# Mutating a nanobody against a Thiomicrorhabdus NlpE N-terminal domain-containing protein

Target: MKKLLLSLAVLPMIFSQAISAKEVSLKFTNLKGMSCYSTAPVGCNSDKVADTKATYFRDAKGNEKLLYQSMEYEAFPSPAEGSASFAAVESNSDKGWAVMELITLDLVNKKVSIVGARSNSIYSKPVYQLFGDIEPVM

Starting nanobody, numbered sequentially: QVQLQESGGGLVQAGGSLRLSCAASGNIDSIKSVGWYRQAPGKEREFVAAIVRSGRTYYADSVKGRFTISRDNAKNTVYLQMNSLKPEDTAVYYCASGGNDYWGQGTQVTVSS

Predicted starting complex, target first:
Amino acid sequence: MKKLLLSLAVLPMIFSQAISAKEVSLKFTNLKGMSCYSTAPVGCNSDKVADTKATYFRDAKGNEKLLYQSMEYEAFPSPAEGSASFAAVESNSDKGWAVMELITLDLVNKKVSIVGARSNSIYSKPVYQLFGDIEPVM
Amino acid sequence: QVQLQESGGGLVQAGGSLRLSCAASGNIDSIKSVGWYRQAPGKEREFVAAIVRSGRTYYADSVKGRFTISRDNAKNTVYLQMNSLKPEDTAVYYCASGGNDYWGQGTQVTVSS
């Protein structure tokens, strides 16, 4: 018998109770780090981002997602308990813009990291990394 | 270049309805995610609703059941239908592209009691 005693009936119910009806709101605070530019001149400047809410949810198929800055991020499998990783990619080569962001949550230490690149035919093409804190939204 | 322009704000009595529009100029097919935010005097800007690339919609708890966000890709426009308006919905409403890279100038909504 390969099935656990806590199999189909108990695990889905426990899991559903944890995240079933509610999106989980998080607040990212103290987000700061560096933005680096590839053109005239190549270099990095300090950067910071205003405190912002993010919403974790699980869709009907069980896929984990994050809503942050009105963008939807897809979850990656996380090998470490207490961590979660999300990614979003949007681009339009005809208009010369792209957004690529990875968000990693360390729920044990309540830390968030954001690594990404944003580009626009009109704006600089920063590659950036930001670190901050996770606070629950009550 | 992408620019966002809100319209449809105005004065309305409590219990009334308004529909806001967020029209993008340039190439809107690159704007798949749009959020609505609002700011009342003396308050921080707050999230209202979003429609993301997949078409999934999200709402702040304070507006769920009263507001509906939708997207018309053919017209490059996102709408916010606001029903059962309350005085506490009074604010300047902004639309923003996904990632909050581009913002409109805002449209005033005033709900009289």

All structures and outcomes were computed rather than measured, with each effect judged by comparing predicted interfaces.

## S33D, V52F and R53Y

Combining S33D in CDR1 with V52F and R53Y in CDR2 ranked far below the starting design, which remained the reference. S33 had hydrogen-bonded to target E90, R53 had formed a salt bridge with it, and V52 had rested against target E72. The variant could not be placed reliably. Aspartate may have repelled E90, but no mutation was isolated.

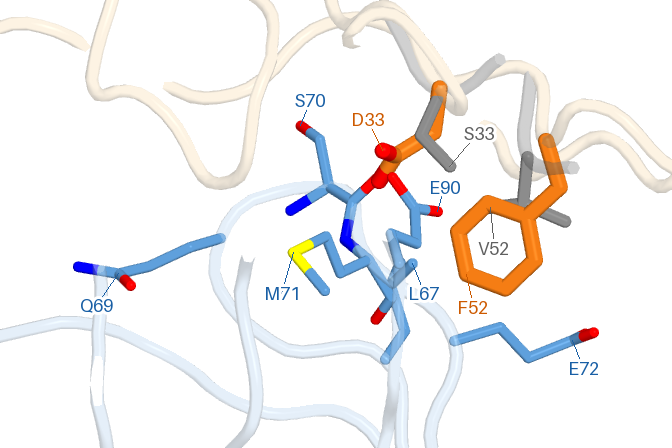
V52F and S33D on the earlier pose near target E72 and E90, with old side chains gray, new ones orange and target residues blue. Here and below, any dashes link polar atoms that lie close in one sampled model; some don't hold up in repeat predictions, and the text doesn't count them.

## K32G, V34M and D101E

Predicted affinity was higher with K32G and V34M in CDR1 and D101E in CDR3, and this variant became the reference. The longer E101 kept the salt bridge to target R118 and added one to K125, a plausible source of the gain. G32 newly grazed target E90 and W97, while M34, like valine, only brushed target S70.

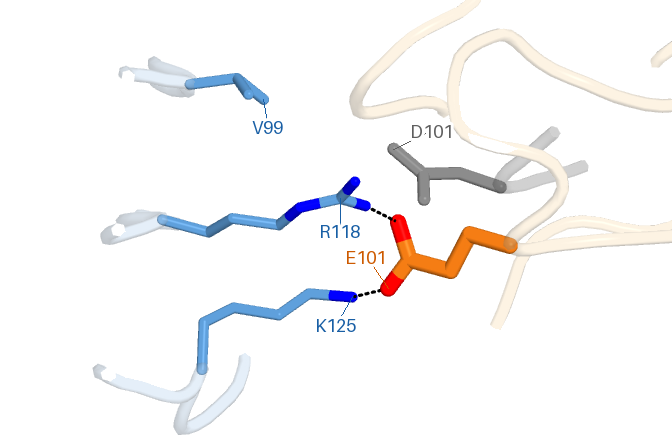
D101E beside target R118 and K125.

## N100T and E101Y

The CDR3 pair N100T and E101Y gave a much poorer predicted binder. N100 had lain against target Q69, and E101 had paired with target R118 and K125. The new pose was uncertain, but losing an acid beside two basic residues was a possible cost.

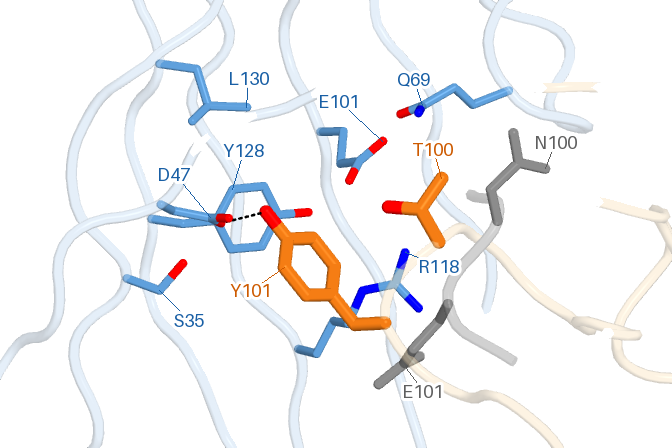
E101Y and N100T near target Q69 and R118.

## Y58N and G99N

With Y58N in CDR2 and G99N in CDR3, the design ranked far worse and had no dependable pose. Y58 had contacted target F57 and L67 and hydrogen-bonded to E72, while G99 had bonded backbone to backbone with target Q69. Asparagine may have been too small at one site or too large at the other.

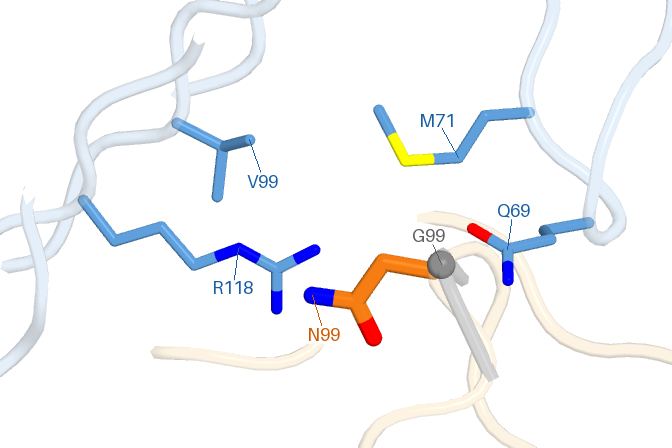
G99N on the earlier pose near target Q69 and M71.

## R56K and G99T

R56K in CDR2 together with G99T in CDR3 was expected to hurt greatly. R56 had formed a salt bridge with target E72, and G99 a backbone bond with target Q69. The new contacts were unresolved. Since lysine preserved the charge, crowding by the branched threonine was a reasonable but unproven explanation.

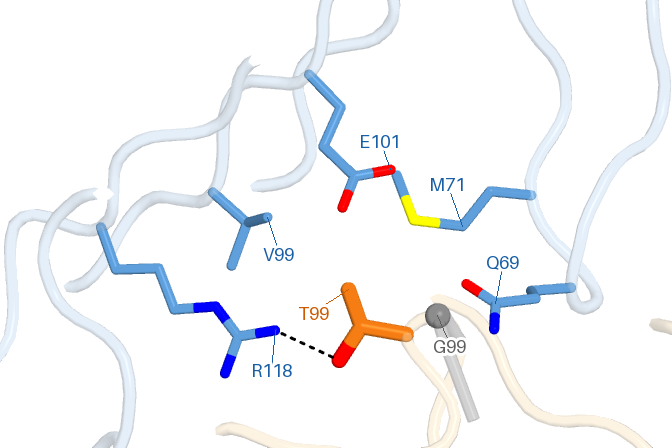
G99T near target Q69, M71 and R118.

## R56Y and Y58R

Swapping two CDR2 residues through R56Y and Y58R ranked much lower and left the binding mode uncertain. Both original side chains had engaged target E72. Arginine probably made a poor substitute for an aromatic ring against the hydrophobic target residues F57 and L67.

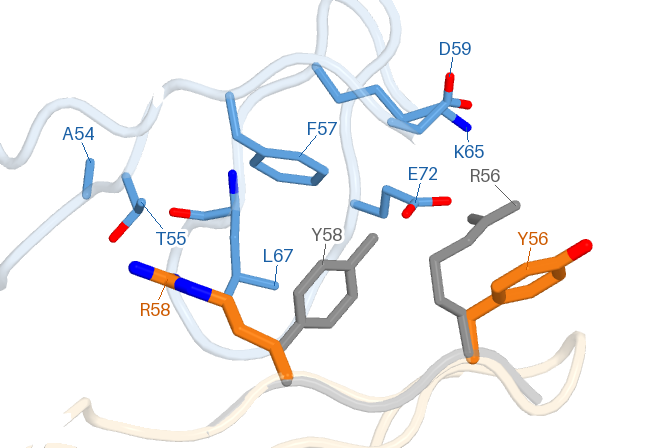
Y58R and R56Y on the earlier pose near target F57, K65, L67 and E72.

## I31T

The single CDR1 mutation I31T ranked higher and was carried forward. Isoleucine had only skimmed target W97, whereas threonine hydrogen-bonded to target N92. Binder D29 also gained hydrogen bonds to N92 and W97, and binder S33 settled against target M71. The smaller, polar residue apparently let the loop seat better.

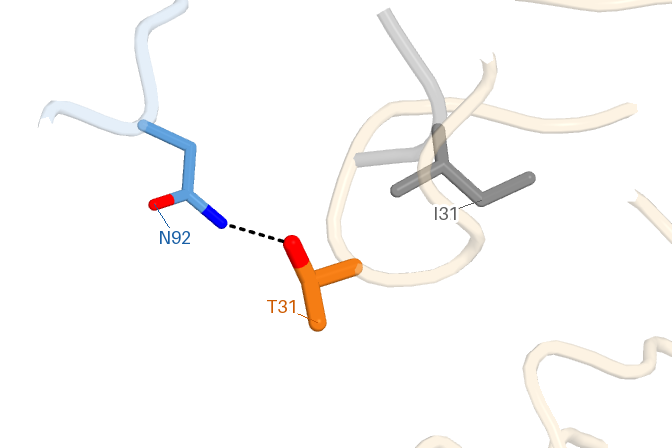
I31T beside target N92, with the old binder laid onto the new pose.

## S33I and V52Q

Predicted affinity was far lower after S33I in CDR1 and V52Q in CDR2. S33 had hydrogen-bonded to target E90 and the S70 backbone, and V52 had touched target E72. No trustworthy pose emerged, though isoleucine's bulk and lack of a hydroxyl may have disrupted this polar network.

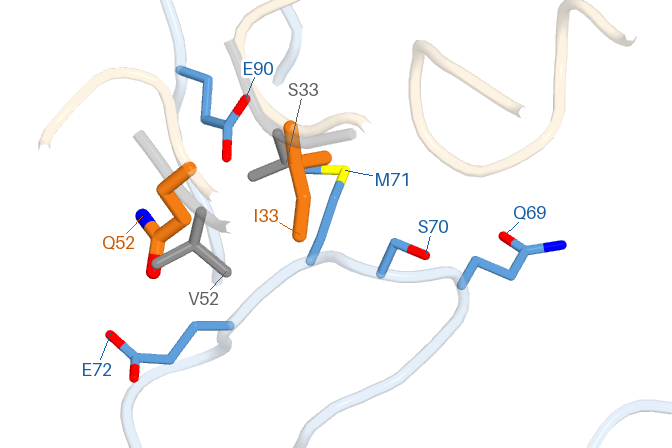
S33I and V52Q on the earlier pose near target S70, E72 and E90.

## T31L, G99E and E101Q

A variant carrying T31L in CDR1 with G99E and E101Q in CDR3 ranked much worse and could not be positioned with confidence. It removed the hydroxyl that bonded to target N92, replaced the glycine beside target Q69 and neutralized the partner of target R118. Any of these could have contributed.

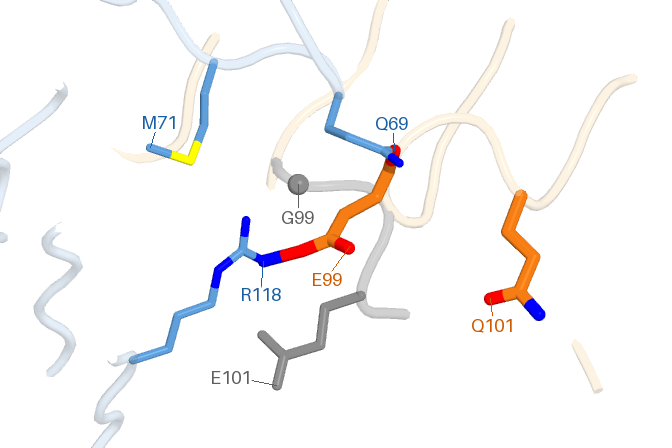
G99E and E101Q near target Q69, M71 and R118.

## S97A and N100I

Together, S97A and N100I in CDR3 made a far poorer predicted binder. Both original residues had met target Q69, S97 only lightly. With the new pose unresolved, these modest contacts did not explain so large a drop.

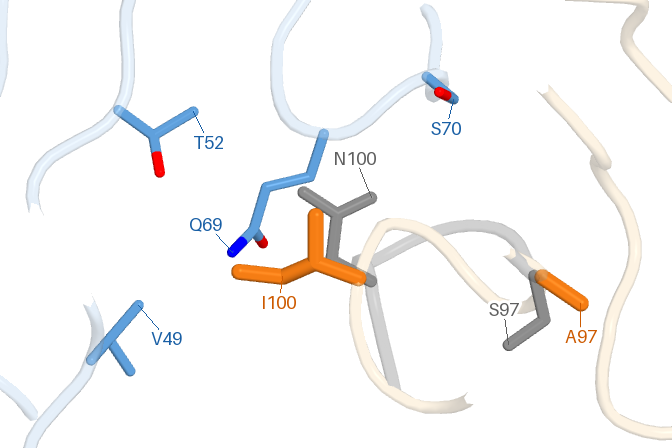
N100I and S97A on the earlier pose near target Q69 and S70.

## V52Y and R53T

The CDR2 mutations V52Y and R53T ranked far lower, without a reliable placement. V52 had sat against target E72, while R53 had leaned on target E90 and hydrogen-bonded to the S91 backbone. Tyrosine may have overfilled the valine's space, or threonine may have lacked arginine's reach.

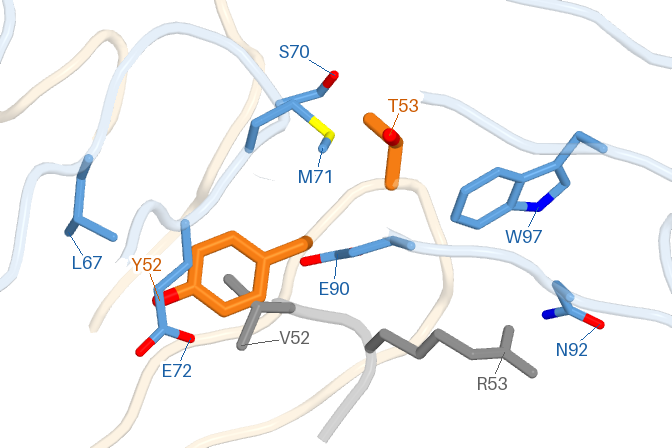
V52Y and R53T near target E72 and E90.

## R53Y and S97R

Pairing R53Y in CDR2 with S97R in CDR3 gave a better predicted binder and the next reference. Y53 kept the contact with target E90 and the S91 backbone bond, and also lay against S91. Where serine had grazed target Q69, R97 reached target W97 and Y123, hydrogen-bonding to the latter. Binder V52 gained contact with target M71.

Either new side chain could have helped by covering more surface. R53Y had also appeared in the first variant, so that loss more likely involved S33D or V52F.

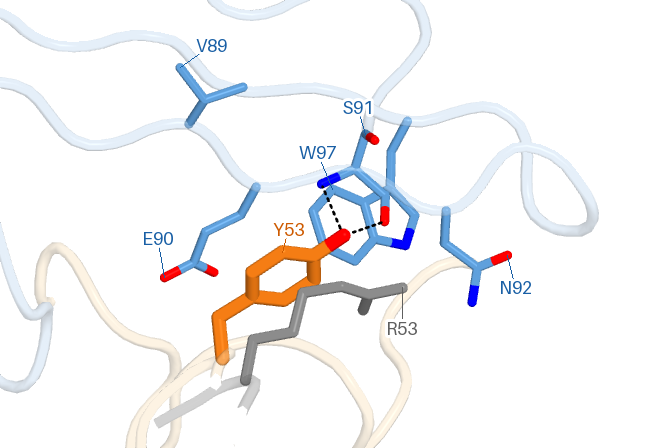
R53Y beside target E90, S91 and W97.

## E101P

E101P in CDR3 ranked about the same, so the reference kept glutamate. Proline gave up the salt bridge to target R118 and met target Q69 and Y123 in a shifted pose. Binder R97 traded target W97 for a salt bridge to E90, and the binder's G99 backbone bonded to R118, while binder D29 lost its contacts with target N92 and K95. Gains and losses apparently balanced, suggesting that the acid was dispensable here.

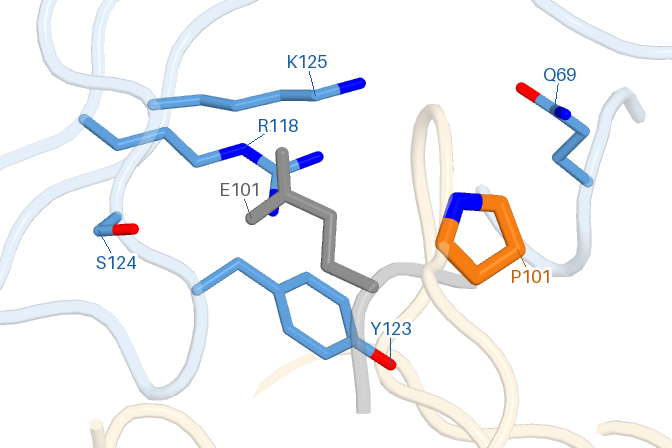
E101P near target Q69, R118 and Y123.

## D29L, G98Y and Y102F

D29L in CDR1, combined with G98Y and Y102F in CDR3, was expected to hurt badly. D29 had hydrogen-bonded to target N92 and W97, and Y102 to the backbone of target I122. Neither replacement side chain could form such bonds. Tyrosine at 98 may also have crowded target Q69, S70 and M71, but the pose was too uncertain to tell.

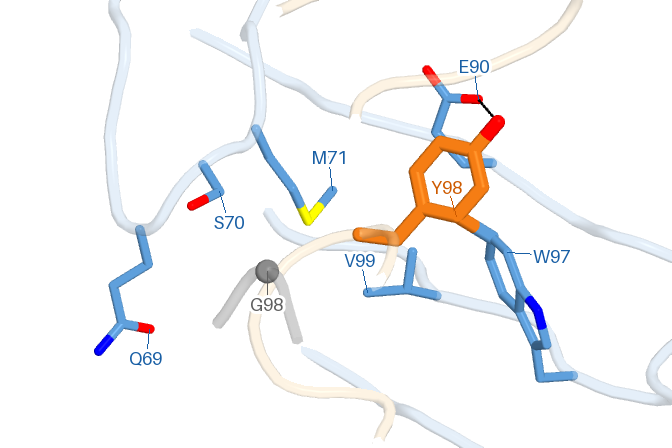
G98Y near target Q69, S70 and M71.

## S30I and R56S

With S30I in CDR1 and R56S in CDR2, the design ranked higher and became the reference. Position 30 made no consistent contact before or after. S56 gave up the salt bridge to target E72 but removed a positive charge near target K65. Binder S54 regained a hydrogen bond to E72, while binder T31 lost its bond to target N92. Relief of repulsion may have outweighed the losses, although S30I could have acted indirectly.

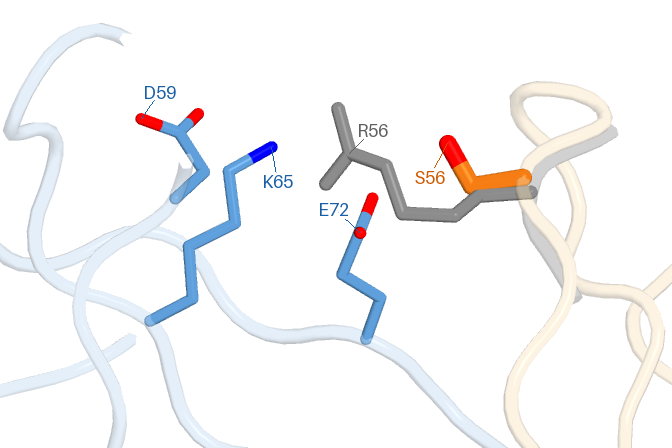
R56S near target D59, K65 and E72.

## The final design and the target's preferences

This last reference was the best design and ranked far above the start. It carried S30I, I31T, K32G, V34M, R53Y, R56S, S97R and D101E.

Final sequence: QVQLQESGGGLVQAGGSLRLSCAASGNIDITGSMGWYRQAPGKEREFVAAIVYSGSTYYADSVKGRFTISRDNAKNTVYLQMNSLKPEDTAVYYCARGGNEYWGQGTQVTVSS

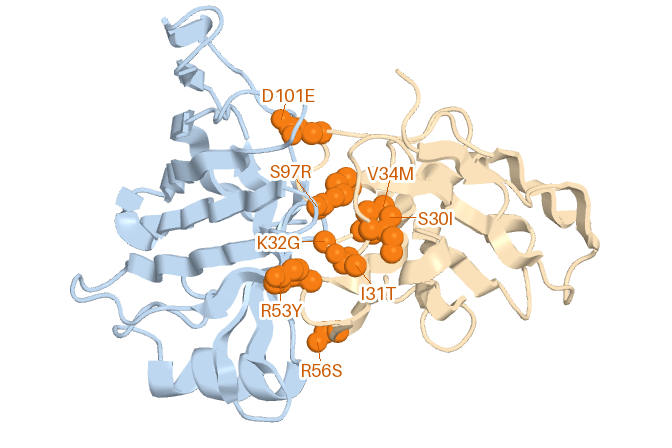
The final complex, with the target pale blue, the binder pale orange and mutated side chains as orange spheres.

In CDR1, the predictions favored small polar side chains: D29 for target N92 and W97, S33 for target E90, and threonine at 31, the only gain traced to a single mutation. In CDR2, they favored compact V52 against target M71 and E72, Y53 along target E90 and S91, and Y58 over target F57 and L67. Neutral serines at 54 and 56 suited the mixed charges of target E72 and K65.

In CDR3, the preferred design kept G99 and N100 against target Q69 and Y102 against target Y123. R97 finally paired with target E90, and E101 with target R118, although proline at 101 did about as well.

The predictions argued against replacing G99 or Y58, enlarging S33 or V52, and substituting N100. Every variant with such a change ranked far lower, but each carried several mutations, so these cautions remained inferences.